Designing a nanobody against ArsD

A phenylalanine in a loop is the landmark of this site on ArsD, an arsenical resistance operon transcriptional repressor from Chloroflexota. Nearby, a helix presents nonpolar side chains alongside an arginine and an asparagine. All structures and outcomes here are computed, and none is confirmed by experiment.

The target sequence is: MNNNRSVRIFMMPQQSSCCGPAVGQTEEEIQSLKSTIEKETGCQVAVSNLFNGGDLTDYPQIVRILNSFGTGALPIIALDGGVVSMGTPTPEQAVLAIKEKINQT

The starting nanobody is: QVQLVESGGGLVQAGGSLRLSCAASGSILSIAIMGWYRQAPGKQREVVATSLFRDTILYADSVKGRFTISRDNDKNTVDLQMNNLKPEDTADYYCRALVLLSPDDADWYWGQGTQVTVSS

A model of the two together, with the target as the first chain:
Amino acid sequence: MNNNRSVRIFMMPQQSSCCGPAVGQTEEEIQSLKSTIEKETGCQVAVSNLFNGGDLTDYPQIVRILNSFGTGALPIIALDGGVVSMGTPTPEQAVLAIKEKINQT
Amino acid sequence: QVQLVESGGGLVQAGGSLRLSCAASGSILSIAIMGWYRQAPGKQREVVATSLFRDTILYADSVKGRFTISRDNDKNTVDLQMNNLKPEDTADYYCRALVLLSPDDADWYWGQGTQVTVSS
């Protein structure tokens, strides 16, 4: 469907302290999100793991968002470099946001 | 335009401690990520500890409980307190930072490295 469109999911591995809520995303959560987006939109989906230093230099707006809002903005989903979702969408919400953005362009 | 300078490396006996420091200088709007990597002879460079977006700290499993990263955003420095050092911690240690040079320009920088040798 949209094989020439590129979706990127920015995430960090889940971390926990002894006394706070877990932050970050599990591998299962991210793979479910990636799978559903690929299936329902036909877009190519890549994952950028911030622990590994990811592709952030190509995405200064993502860096600005994270500097301003912290890692609570994760996961961040971008279509062709433009942010379409922040926070923890359901896979269905993510698909809808991507499709809405595609229809605007 | 941006330079990272490490200090604090040296020779220490097993069980000892060292504190590494890294200072960033140059034309910097802000620093998003600042952390430490290491490379032992014959091995790939690996992340040791990193401070993501000033509030989130991640450690490699091999150093949890022994190493502590701390960051001073006013001085653009990051330190690594290394306690209970083991011979397998012997490596070149490198500072790495993701720096915003302007609102639309972010780039990665590496320091030159500082050698840590832990003797048994």

Numbering runs sequentially along each chain. Each round alters the parent sequence, meaning the best design so far, and is compared with it. Substitutions are always in the binder.

Is binding predicted to be tighter or looser after Ser30 to Gln and Asp105 to Tyr? Neither, really. In CDR1, glutamine hydrogen-bonds to target Asn67 just as serine does, while position 105 in CDR3 only grazes target Pro60 with either side chain. The parent sequence stays.

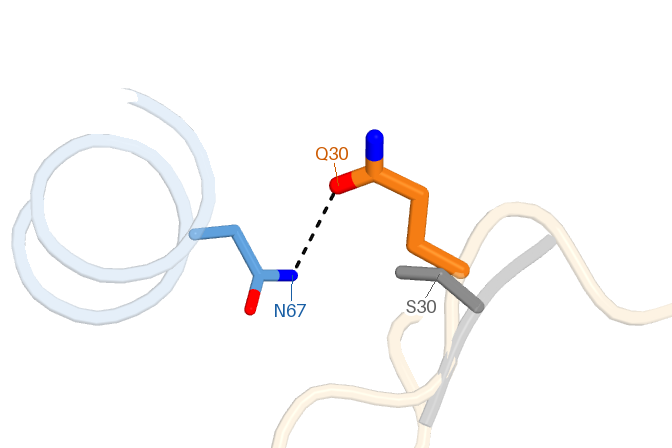
Ser30 to Gln beside target Asn67, with the old side chain gray, the new one orange and the target blue. These views use one predicted model apiece and draw its polar contacts as dashes; some don't hold up in repeat predictions, and the text doesn't count them.

For Thr50 to Ala with Phe53 to Tyr, both in CDR2, which way does predicted binding go? Downward, so both are discarded. Alanine loses most of threonine's contact with target Phe51, while tyrosine still rests against target Leu66 and Thr71. The contacts do not establish which substitution is responsible.

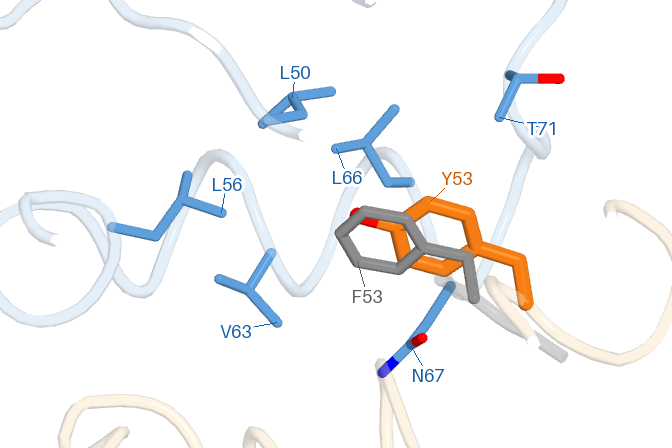
Phe53 to Tyr near target Leu66 and Thr71.

Do Leu52 to Met and Phe53 to Tyr make the modelled binder stickier? No, it is about equally sticky, and neither is kept. Methionine gives position 52 a contact with target Met12. Tyrosine adds target Met12, Leu56 and a hydrogen bond to the Leu50 backbone. Binder Thr56 and Trp108 lose hydrogen bonds, perhaps offsetting those gains.

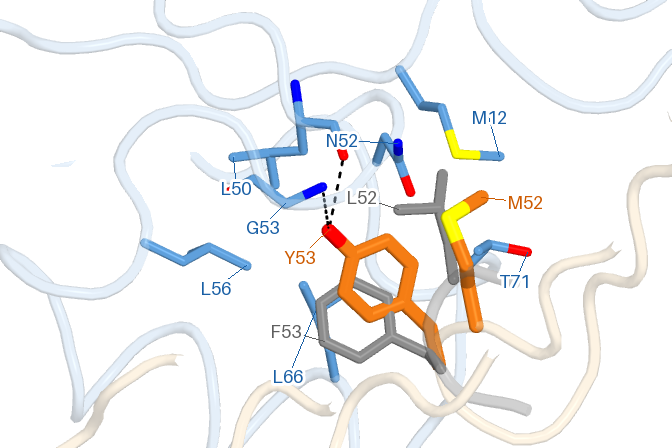
Leu52 to Met and Phe53 to Tyr among target Met12, Leu50, Leu56 and Leu66.

Are Ile31 to Thr and Phe53 to Trp likely to hurt the interaction? Yes, they are predicted to, and are dropped. Threonine loses a faint CDR1 contact with target Asn67. The bulkier tryptophan keeps target Leu66 but trades Thr71 for Leu56 and Val63. That shift may be unfavorable, though it is not tested alone.

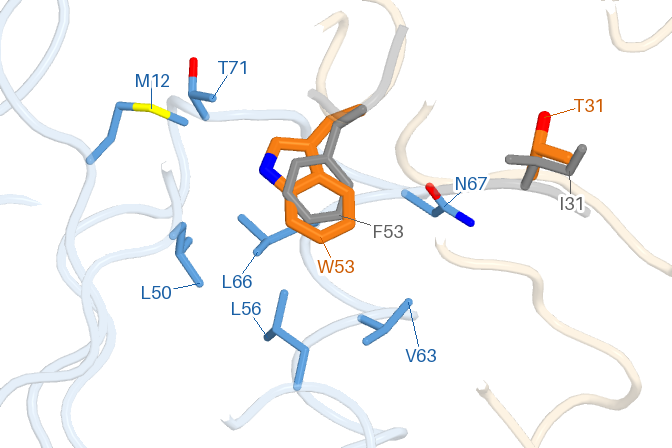
Ile31 to Thr and Phe53 to Trp near target Leu56, Val63, Leu66 and Asn67.

Do Leu98 to Ser and Leu100 to Ile reduce predicted binding? Yes, they do, so the parent sequence stands. Both CDR3 leucines lie against target Val63, and Leu98 also meets target Leu56. The small, polar serine hardly reaches Val63, and isoleucine moves to target Asn67. Uncovering this hydrophobic patch plausibly explains the loss.

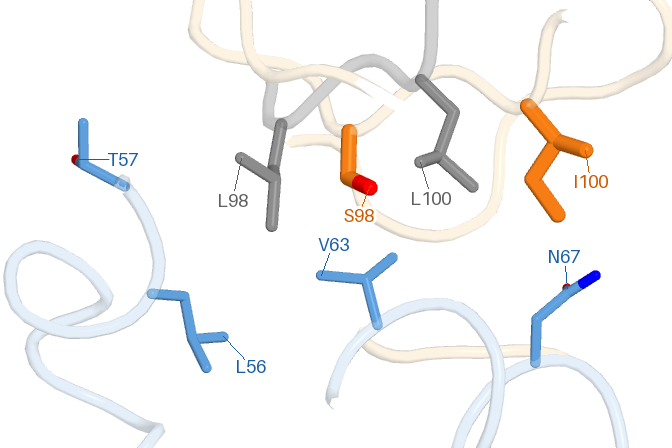
Leu98 to Ser and Leu100 to Ile near target Leu56, Val63 and Asn67.

In what direction, if any, do Phe53 to Ile and Pro103 to Ile move computed binding? It stays put, as does the parent sequence. Ile53 keeps target Leu66 and exchanges Thr71 for Asn67 and Gly70, suggesting that a ring is not essential. In CDR3, Ile103 retains its backbone hydrogen bond to target Arg64 and also leans against that residue.

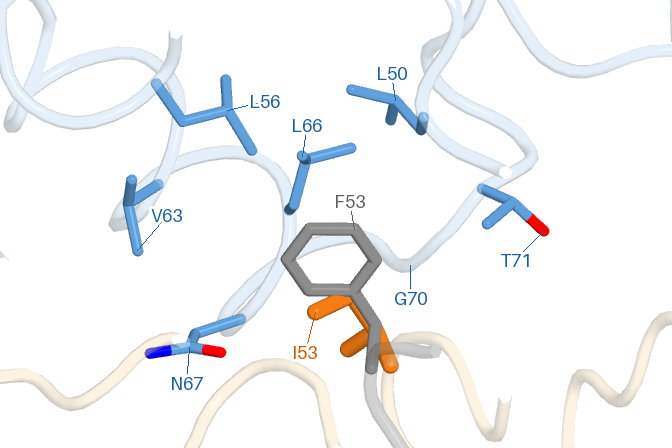
Phe53 to Ile beside target Leu66, Asn67 and Gly70.

Is tighter or looser binding expected after Pro103 to Tyr and Trp108 to Leu? Neither, and the pair is set aside. The bond to target Arg64 survives again, presumably because it uses the binder's backbone. Leucine gives up tryptophan's hold on target Gly53, while binder Arg96 gains a hydrogen bond to the backbone of target Asn52.

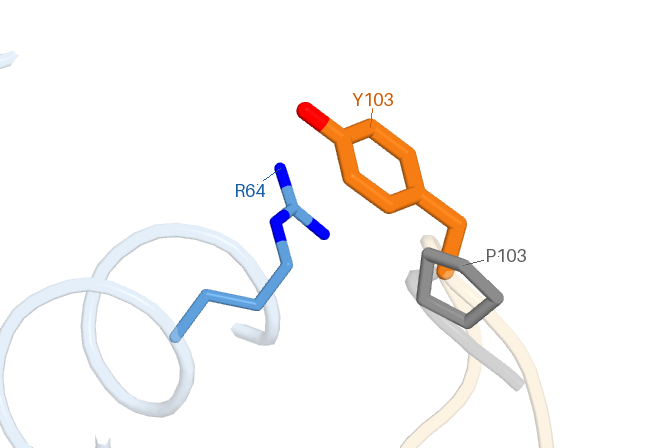
Pro103 to Tyr beside target Arg64.

For Ile57 to Leu with Asp104 to Asn, what is the direction of any predicted change? There is essentially none, so neither is adopted. Position 57 in CDR2 makes no lasting contact either way. In CDR3, neutral asparagine replaces the salt bridge to target Arg64 with a hydrogen bond, apparently at little cost.

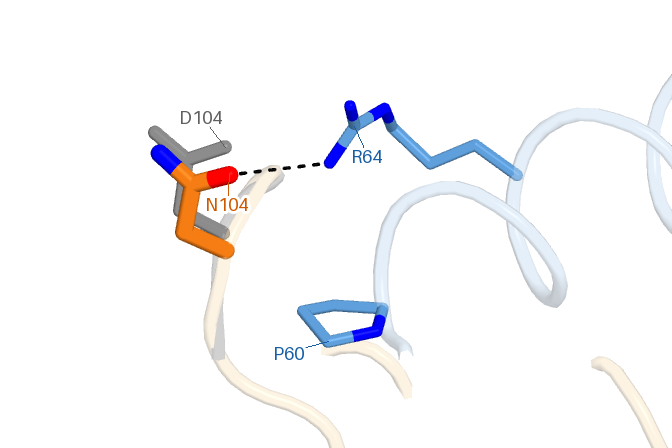
Asp104 to Asn near target Pro60 and Arg64.

Do Thr50 to Ser and Asp107 to Lys make the binder stickier? No, it is predicted to be about as sticky as the parent sequence, which stays. Position 107 in CDR3 only brushes target Thr57 with either charge. Serine, like alanine, largely loses target Phe51, so that lost contact alone seems insufficient to explain the decline in the alanine round.

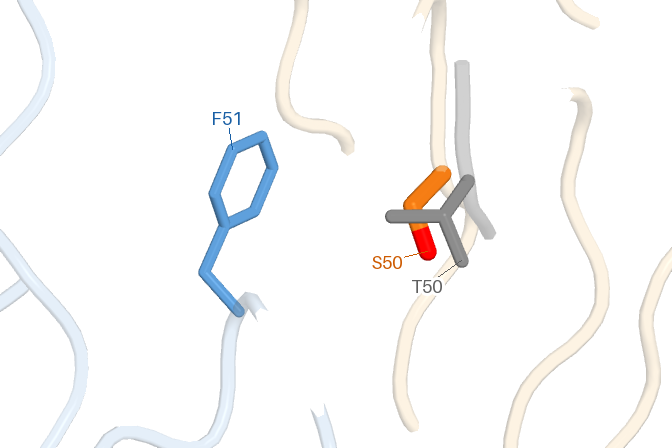
Thr50 to Ser beside target Phe51.

Would Arg96 to Ile and Ala106 to Glu be expected to hurt binding? Yes, severely, and both are rejected. In the parent's CDR3, Arg96 skims target Asn52, and Ala106 sits near target Thr57, Pro60 and Val63. The variant cannot be placed reliably on the target, so its contacts offer no explanation. A charge beside that largely nonpolar patch could be costly, but so could losing the arginine.

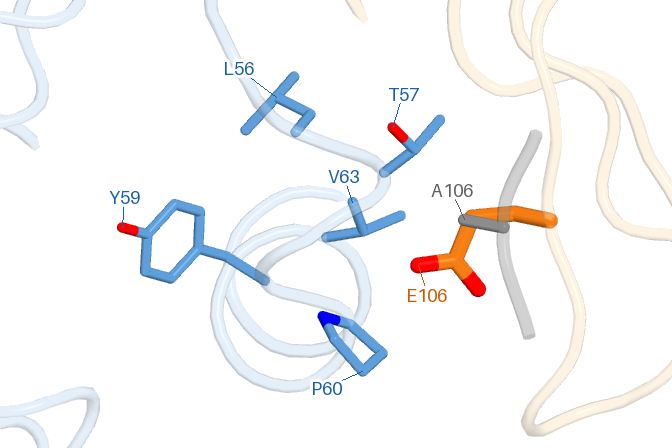
Ala106 to Glu, with target Thr57, Pro60 and Val63.

Do Arg54 to Thr, Thr56 to Val and Asp104 to Trp reduce binding? No, predicted binding holds, though none is carried forward. In CDR2, position 54 stays peripheral, and valine touches target Met12 and Thr71 without threonine's hydrogen bond. Tryptophan forfeits the salt bridge to target Arg64. Neither polar link appears indispensable.

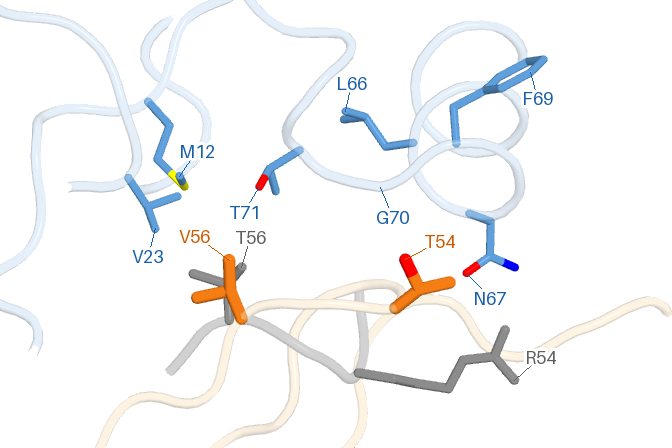
Arg54 to Thr and Thr56 to Val near target Met12, Asn67, Gly70 and Thr71.

In what direction, if any, do Leu100 to Met, Ala106 to Val and Asp107 to Arg move predicted binding? Upward, and all three enter the parent sequence. Methionine keeps target Val63 and extends to Arg64. Valine settles against target Pro60 and Val63, which alanine scarcely reaches, while Arg107 remains marginal. Fuller nonpolar coverage of the helix may explain the gain, although binder Leu98 loses its Val63 contact and no substitution is isolated.

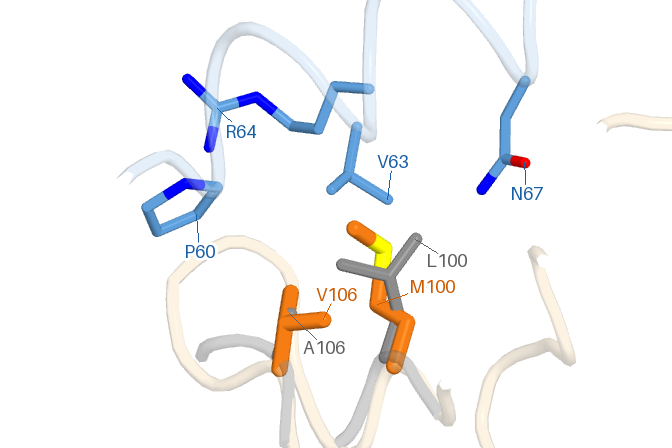
Leu100 to Met and Ala106 to Val beside target Pro60, Val63 and Arg64.

Is modelled binding tighter or looser after Asp55 to Asn and Asp104 to Ile? Neither, really, so both aspartates stay. Binder position 55 in CDR2 loses its contact with target Gly70 and its hydrogen bond to the Thr71 backbone. Isoleucine cannot form the salt bridge to target Arg64. The contacts do not explain why these losses are tolerated.

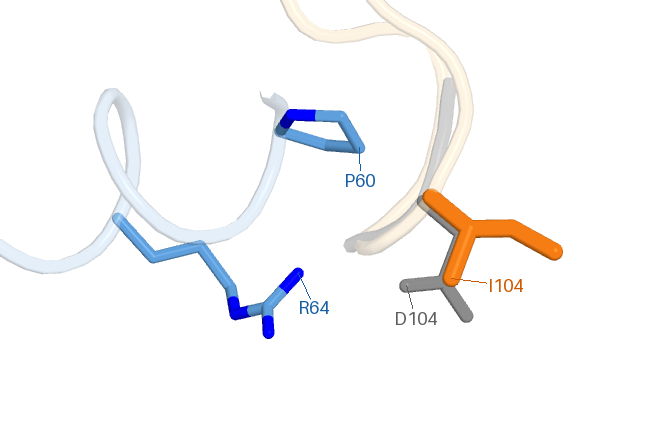
Asp104 to Ile near target Pro60 and Arg64.

For Ser30 to Arg with Ala32 to Ser, which way does computed binding go? Upward, and both join the parent sequence. Where Ser30 offers a hydrogen bond, the longer arginine lies along target Asn67 and bonds to its backbone. Ser32 brings a hydroxyl and gains its own bond to Asn67. Binder Phe53 and Arg54 also gain contacts nearby, so closer engagement around this asparagine is a likely reason.

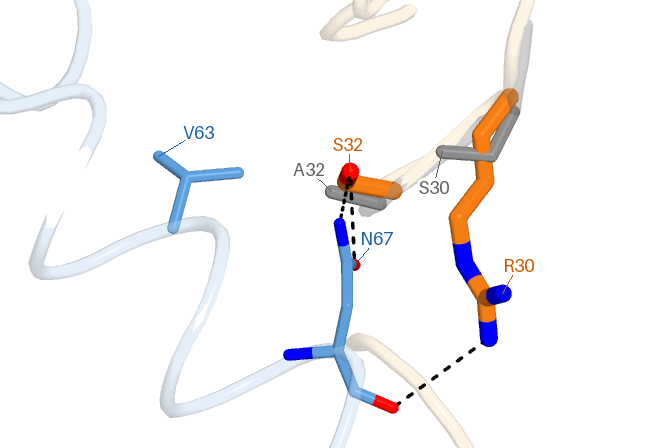
Ser30 to Arg and Ala32 to Ser near target Val63 and Asn67.

Do Arg54 to Pro and Tyr59 to Glu make the binder stickier? No, predicted binding is about equal, and the parent sequence remains. Arg54 by now runs along target Asn67 through Gly70 and bonds to the Ser68 backbone. Proline loses all of this, suggesting that those contacts bring little net benefit. Position 59 in CDR2 only grazes target Gln15 and Phe51 either way.

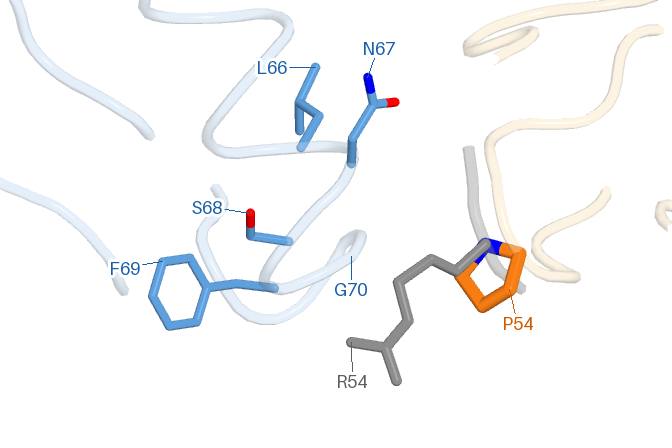
Arg54 to Pro near target Asn67, Ser68, Phe69 and Gly70.

Are Val106 to Arg and Trp108 to Arg likely to hurt the interaction? Yes, they are predicted to, and neither is kept. Arg106 retains target Pro60 and Val63 and bonds to the Thr57 backbone. Arg108 trades target Gly53 and Thr57 for a salt bridge with the target's Asp55. These polar links may not repay the cost of placing charge against nonpolar surface, and binder Arg30, Phe53 and Arg54 also lose contacts.

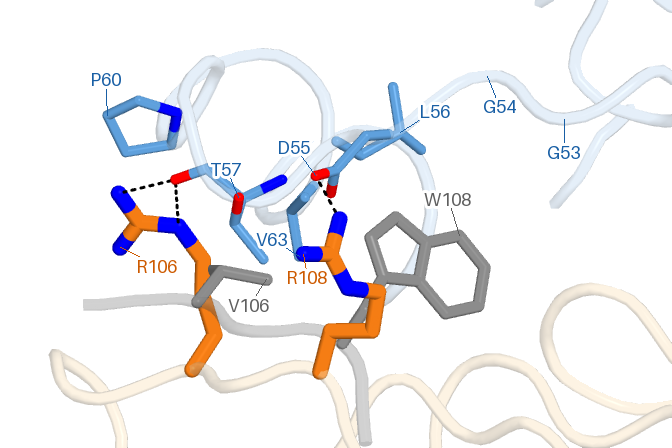
Val106 to Arg and Trp108 to Arg among target Asp55, Thr57, Pro60 and Val63.

Do Arg54 to Gly and Ile57 to Leu reduce predicted binding? No, they increase it, and both are kept. Neither new residue holds a steady contact, but binder Leu52 now meets target Met12 and Leu50, and binder Phe53 meets target Thr71. Glycine's flexibility may let CDR2 settle in a way that proline does not. Ile57 to Leu brings no gain in its earlier pairing, though it could contribute here.

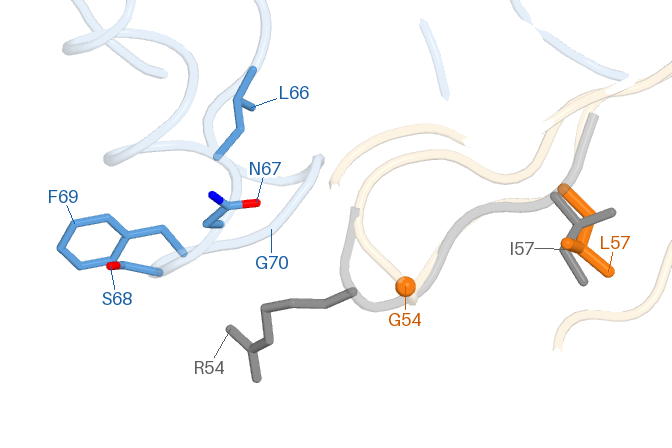
Arg54 to Gly and Ile57 to Leu, with target Leu66 through Gly70.

The best design, with a confidently modelled interface and far better predicted binding than the start, is: QVQLVESGGGLVQAGGSLRLSCAASGSILRISIMGWYRQAPGKQREVVATSLFGDTLLYADSVKGRFTISRDNDKNTVDLQMNNLKPEDTADYYCRALVMLSPDDVRWYWGQGTQVTVSS

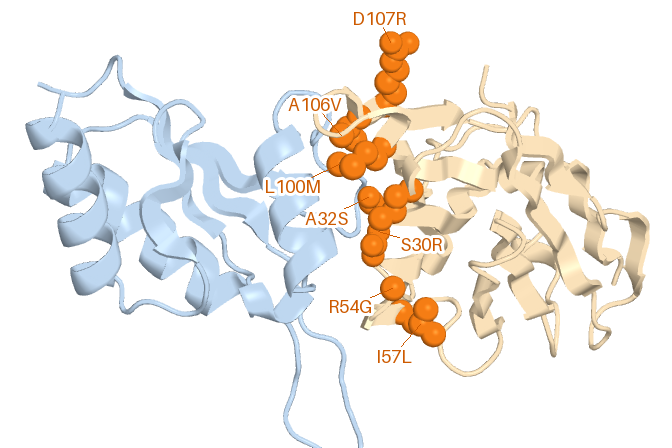
The final complex, with the target pale blue, the binder pale orange and side chains that differ from the start as orange spheres.

The predictions favor a binder that covers the target's Leu56, Pro60, Val63 and Leu66 with hydrophobic side chains, here Phe53, Leu98, Met100 and Val106. They also favor hydrogen-bond partners for target Asn67, supplied by Arg30 and Ser32, and a CDR2 carrying Gly54 with Leu57. Binder Val47, Thr50 and Leu58 surround target Phe51, while binder Leu52 and Thr56 meet target Met12. The salt bridge from binder Asp104 to target Arg64 appears replaceable.

Because substitutions come in groups, the cautions are inferences. The predictions disfavor combinations that put a charge at binder position 106, a small polar residue at 98 or tryptophan at 53, and extra polar bonds alone do not ensure better predicted binding.